Minibinder variants against Cmr5

The target is the bacterial CRISPR type III-B/RAMP module-associated protein Cmr5.

Target sequence: MAGGTVMQTLSQRRAARALELLENITEKGETRNEFSQFCKSFPTMILQNGLGQAIAFIKSKKDKDDKPDYKYDTMYNTLNAWLKELTLIKDDVLREINYMNAQEYLHIQMESLKFLEWIKRYENAEIFK

Starting binder sequence: QTYTPFELEFVEFVREYLRENPDPKDVKLLKDFLKNNGFTPEFLDAIRENVEGGEEIVRYVES

Structure prediction before any mutation:
Amino acid sequence: MAGGTVMQTLSQRRAARALELLENITEKGETRNEFSQFCKSFPTMILQNGLGQAIAFIKSKKDKDDKPDYKYDTMYNTLNAWLKELTLIKDDVLREINYMNAQEYLHIQMESLKFLEWIKRYENAEIFK
Amino acid sequence: QTYTPFELEFVEFVREYLRENPDPKDVKLLKDFLKNNGFTPEFLDAIRENVEGGEEIVRYVES
């Protein structure tokens, strides 16, 4: 091994980053549980409606106090951070997605689904209860 | 046949999805997703050649 560093595959990196982001969540109780339940259904929402409609929908949602709904806002920020880390977007996926060509859009849609499946797997495993 | 790394990653996504979601309604959701998202012939060929049941999936997508 070169200098004691181990190279990761993209799949391993996806899994590790998903776990890290979930471990850093400090929210607790029912609001955390609502996020967990949404993690289990969000990949299906993308499959049903496409990435663009799904992210526009969650970005538009407000809670009872007319503030960003926690589960949707947290999901948006988590996904956006991953896509930005991979340099598939520069700053904000919702603002950029309409300027992508077909190949760029397909790439971020597939990558989003692969990443979100790790998020779903970790939440299904109930390791954050 | 030689596929790009991106096409191979997509094949793996489809394989994993089908493995984890064997219910017919979930399989149909995947097939509808593939049909509605304008995948190129190269992606569909990758599915046909590398996914168990891929020929049936591609036939549905192209119908």

All structures and binding outcomes described here are computed, not measured.

The first variant, F43Y in helix 3 of the binder, is predicted to be harmless, ranking about level with the starting design. F43 rests against target L106, and the tyrosine does the same, while binder F13 picks up a contact with target M110. Tyrosine keeps the aromatic ring and adds only a hydroxyl, which probably explains why so little changes. The starting sequence remains the working design.

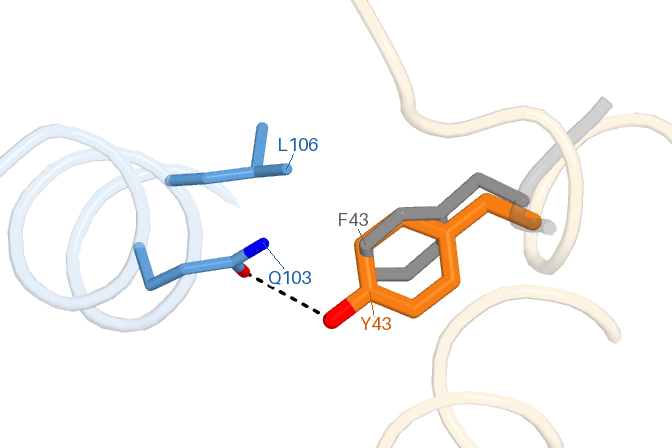
F43Y is shown with target Q103 and L106, with the old side chain in gray, the new one in orange and the target's residues in blue. Each close-up shows one of several predicted models, with close polar atoms joined by dashes; a bond that most other predictions lack is treated as absent in the text.

F33I, in helix 2, is predicted to be very harmful. In the working design, F33 lies against target L47, Q109 and L113, bridging two parts of the target that are far apart in sequence. The isoleucine variant has no reliably modelled pose, so its contacts cannot be read. Isoleucine is also hydrophobic, but it is shorter and branches next to the backbone, which suggests that this site needs the reach or flat face of the ring. F33 stays.

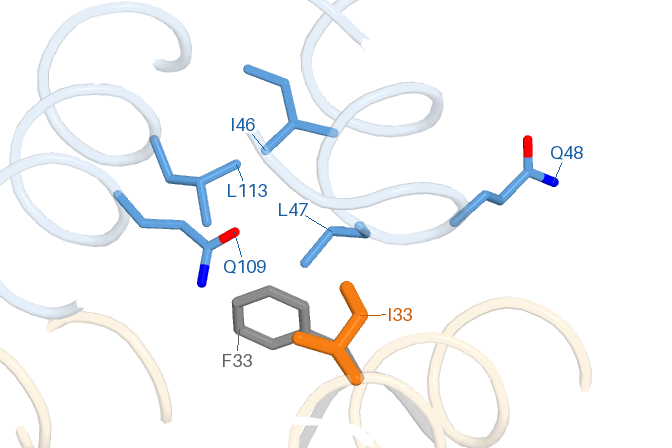
F33I is laid onto the earlier design's pose, with target I46, L47, Q48, Q109 and L113.

The prediction for N37H, further along helix 2, is neutral. N37 forms a hydrogen bond with target Q109, whereas the histidine gives up that bond and settles against target N49 and G50. The new contacts may make up for the old one, or the hydrogen bond may contribute little to begin with. The replacement is not carried forward.

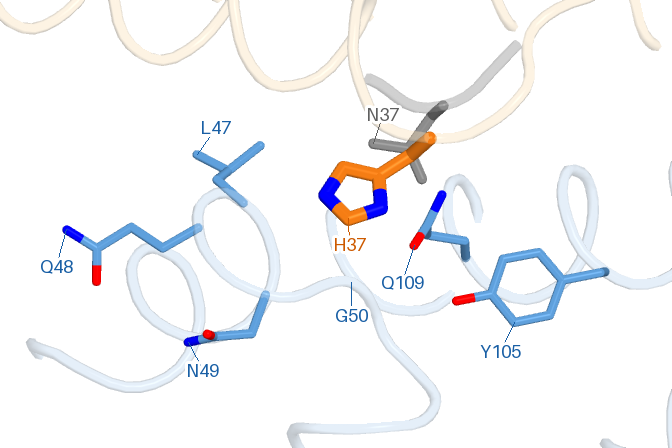
N37H appears among target L47, Q48, N49, G50, Y105 and Q109.

F13E/L29H changes helices 1 and 2 together and is predicted to be severely harmful. Binder F13 normally sits against target L113 and K114, and binder L29 against target T44, L47 and Q48. With both replaced, the binder cannot be placed on the target with confidence. Putting a charged and a polar side chain against partly nonpolar surfaces probably sacrifices hydrophobic packing and adds the cost of stripping water from them. The damage cannot be divided between the two replacements, and both are dropped.

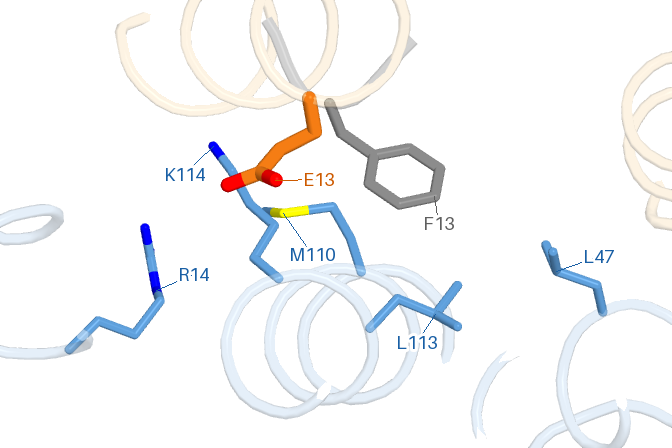
F13E is overlaid on the earlier design's pose, with target R14, L47, M110, L113 and K114.

At position 33 again, F33N is predicted to be harmful. The ring that meets target L47, Q109 and L113 gives way to a small polar amide, and the modelled complex is too uncertain to show what takes the place of those contacts. Asparagine offers little nonpolar surface to the leucines. Since isoleucine fares badly here too, polarity is unlikely to be the whole explanation, and what the two variants share is the loss of the large ring. The working design is unchanged.

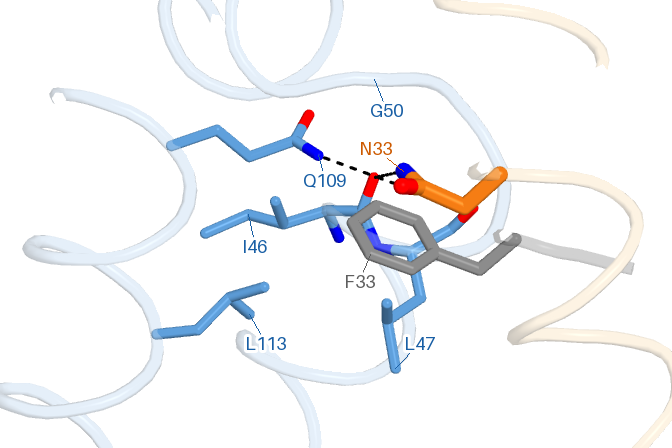
F33N is drawn with target I46, L47, G50, Q109 and L113.

F13V, a single replacement in helix 1, is also predicted to be harmful. F13 reaches target L113 and K114, but with valine there is no dependable pose to inspect. A phenyl ring can cover both a leucine and the hydrocarbon stem of a lysine, and valine is plausibly too short to do so, even though it keeps the position nonpolar. F13 is retained.

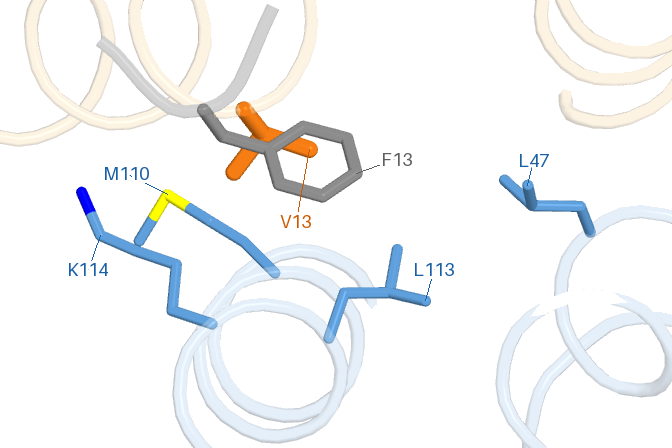
F13V is shown beside target L47, M110, L113 and K114.

The pair F6N/F13V comes out as harmful in the prediction. Binder F6, near the start of helix 1, contacts target L106, H107 and M110, and F13 continues that strip onto target L113 and K114. With both rings gone, the binder's placement is again uncertain. F13V is already harmful alone, so this variant does not establish what asparagine does at position 6. Neither replacement is kept.

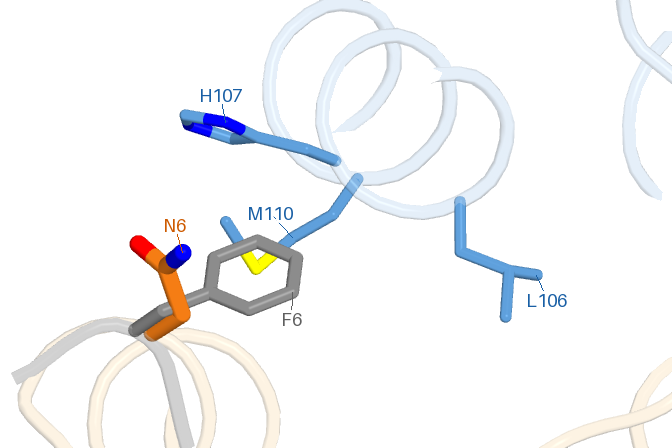
F6N is seen with target L106, H107 and M110.

F10L/N21H, in helix 1 and the loop that follows it, is predicted to be helpful. Leucine at position 10 keeps the contact that phenylalanine makes with target M110. N21 only grazes target K120, whereas H21 forms a hydrogen bond with target E117. Elsewhere, binder F13 gains contact with target M110, and binder E9 loses its salt bridge to target R14. The smaller leucine may let helix 1 settle differently around the methionine, and a histidine ring NH is a suitable donor for a carboxylate. Either could account for the gain, as neither is tested alone. Both enter the working design.

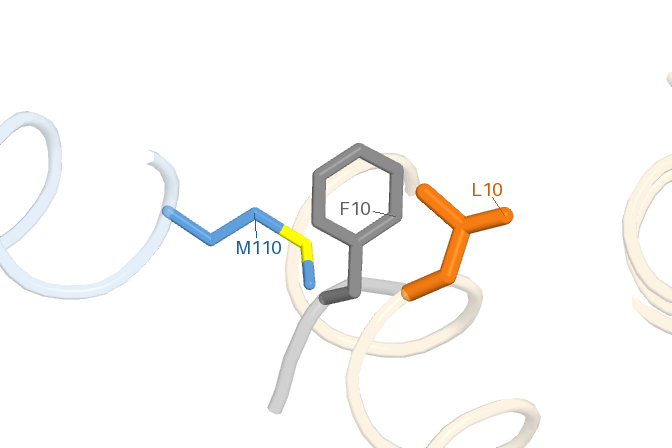
F10L is shown next to target M110.

On this new background, F43M in helix 3 is predicted to be very helpful. The contacts do not explain so large an effect: F43 by now only brushes target L106, and M43 has just a marginal contact with target Q103. One possibility is that exchanging a rigid ring for a flexible chain eases the packing of the binder itself at the edge of the interface. The working design now carries F10L/N21H/F43M.

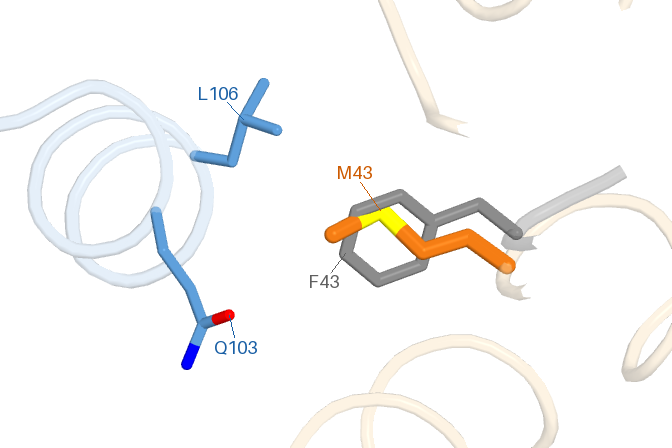
F43M is drawn with target Q103 and L106.

Against that design, H21D/N37Q is predicted to be harmful. In helix 2, Q37 keeps what N37 has, a contact with target L106 and a hydrogen bond to target Q109. In the loop, D21 loses the histidine's hydrogen bond to target E117 and finds no lasting partner. Binder E20 is also no longer close to the like charge of E117, but any relief from that is insufficient. The contacts point to position 21, where an aspartate would be repelled by the target's glutamate, although a cost from the longer glutamine cannot be excluded. H21 and N37 stay.

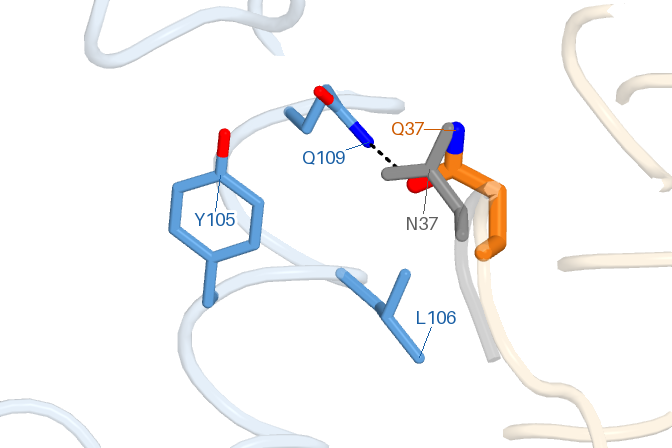
N37Q appears with target Y105, L106 and Q109.

E20W/F39Y is predicted to make no appreciable difference. At the end of helix 1, E20 has mixed surroundings, forming a salt bridge with target R121 while lying near the negative charge of target E117. Tryptophan leans on both residues and makes a backbone hydrogen bond with R121. In the loop after helix 2, Y39 contacts target L106 just as F39 does. Added packing and reduced repulsion may offset the lost salt bridge, though the two replacements could also mask each other. The pair is not adopted.

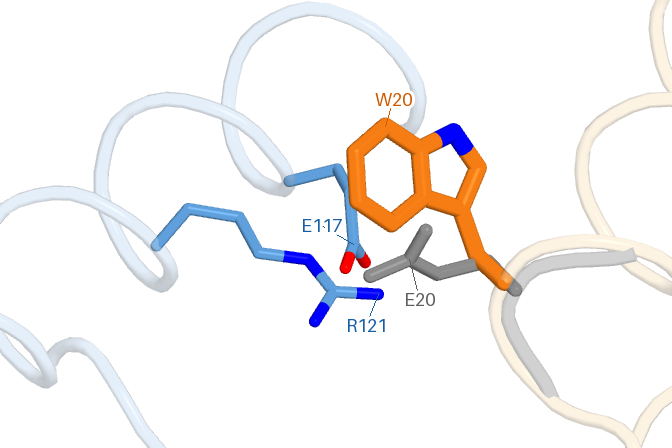
E20W is shown alongside target E117 and R121.

Back in helix 1, F6L is predicted to be harmless. F6 in the working design touches target Q103, L106, H107 and M110, and the leucine retains only Q103 and H107. Other contacts shift as well. Binder M43 comes to rest on target L106 as binder N37 leaves it, binder E16 gains a salt bridge with target R121, and binder E9 approaches the like charge of target E111. These gains and losses seem to balance, suggesting that position 6 can accept a smaller hydrophobic side chain. With no advantage from the change, F6 remains.

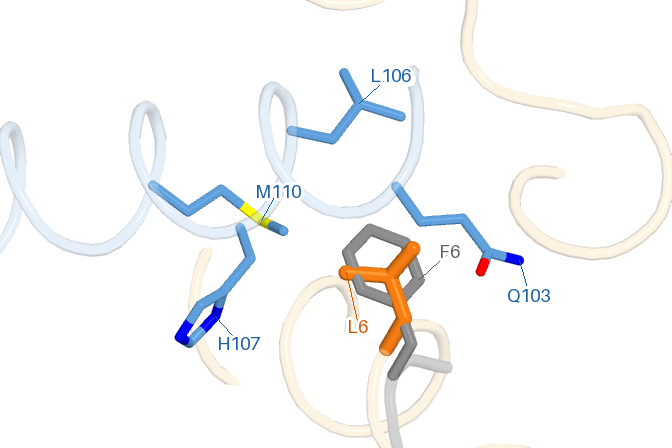
F6L is seen among target Q103, L106, H107 and M110.

The loop replacement F39L is predicted to be helpful. F39 lies against target L106, while the leucine makes only glancing contact with it, and binder F33 now reaches L106 as well. A reasonable inference is that the smaller side chain leaves room for F33 to engage the target more fully. This would fit the lack of gain from the variant containing F39Y, which keeps a bulky ring here. F39L joins the working design.

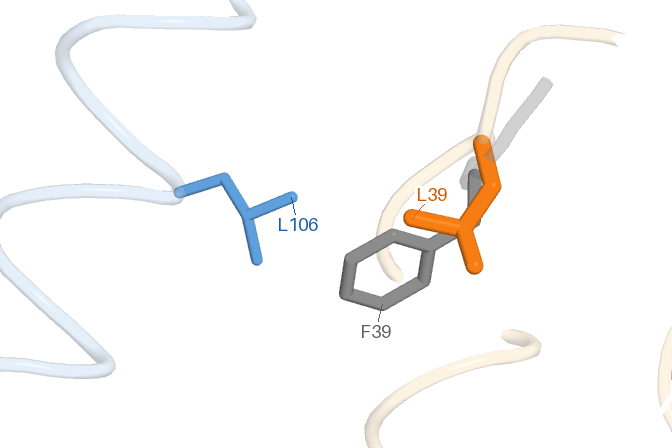
F39L is drawn beside target L106.

For E20Q, the predicted effect is neutral. Glutamine turns the salt bridge with target R121 into a hydrogen bond and removes the negative charge near target E117. A weaker attraction and a lost repulsion plausibly cancel, in keeping with the tolerance of the earlier variant containing E20W. The working design keeps E20.

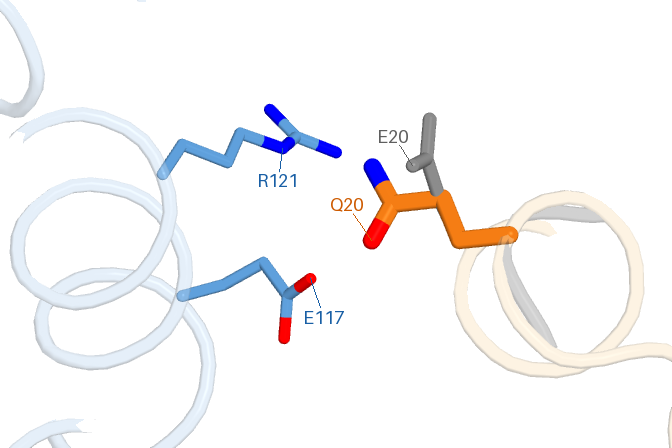
E20Q appears with target E117 and R121.

M43E, in helix 3, is predicted to be harmless. In the current working design, M43 only skims target L106, and the glutamate has no persistent contact with the target. That a charged residue does about as well argues against a specific hydrophobic contact as the source of the gain from F43M. Tyrosine matches phenylalanine and glutamate matches methionine, so the benefit may lie in removing the ring, although these comparisons are made on different backgrounds. M43 is retained.

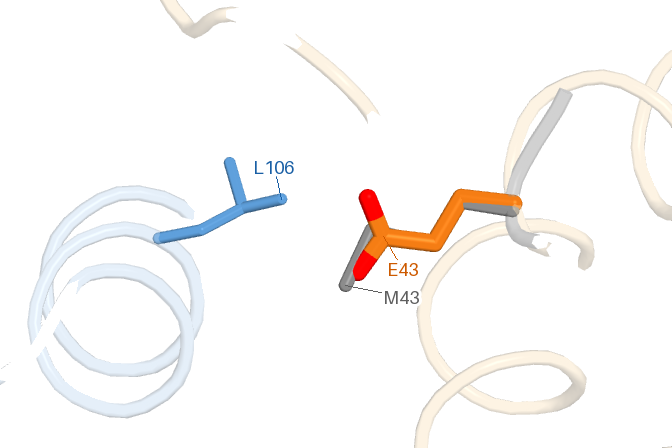
M43E is shown with target L106.

The charge reversal E12R, in helix 1, is predicted to leave binding about the same. Neither the glutamate nor the arginine holds a steady contact with the target, so the sign of the charge probably matters little at this position. The replacement is not taken up.

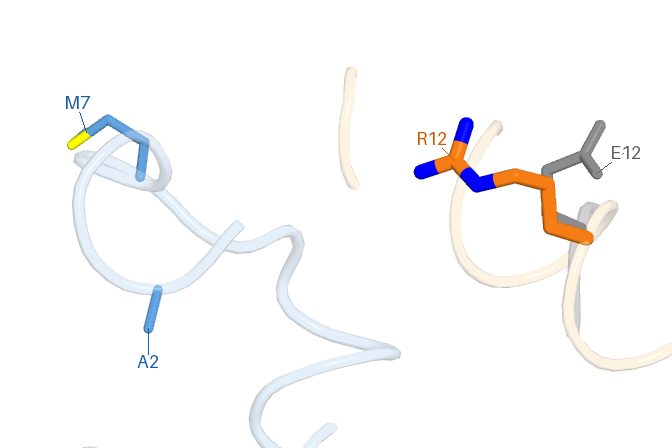
E12R is drawn with target A2 and M7.

The best design overall is the working design carrying F10L/N21H/F39L/F43M. It is predicted to be far better than the starting design, and its interface is modelled with confidence.

Final binder sequence: QTYTPFELELVEFVREYLREHPDPKDVKLLKDFLKNNGLTPEMLDAIRENVEGGEEIVRYVES

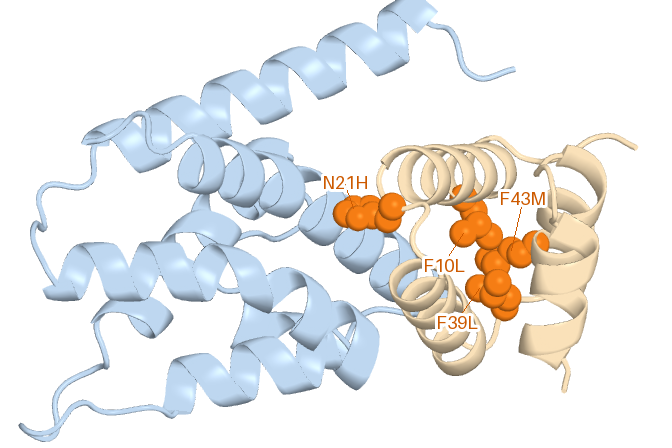
The whole final complex is shown with the target in pale blue, the binder in pale orange and the side chains that differ from the start as orange spheres.

The predictions favor a binder that covers the target's helical surface around L47, L106, M110 and L113 with nonpolar side chains from helices 1 and 2. The clearest preferences are for large aromatic rings at binder positions 13 and 33. F13 lies on target M110, L113 and K114, and F33 on target L47, L106, Q109 and L113. Around them, binder F6 and L10 cover target M110, and binder Y17 and L29 cover target L47. Leucine serves about as well as phenylalanine at position 6. Y17 is never varied and L29 changes only together with F13, so the case for keeping them rests mainly on their contacts.

At the polar edge, the favored design has a hydrogen-bond donor, H21, facing target E117, though its benefit is seen only together with L10. Binder N37 bonds to target Q109 but can give way to histidine, and position 20, near target E117 and R121, does not appear to need a charge. Position 12 accepts either sign. At the margin near target L106, the predictions prefer leucine at binder position 39 and a flexible, nonaromatic side chain such as methionine or glutamate at position 43.

The changes to avoid, by these predictions, are smaller or polar side chains at binder positions 13 and 33, aromatic rings at 39 and 43, and, less certainly, an acidic residue at 21.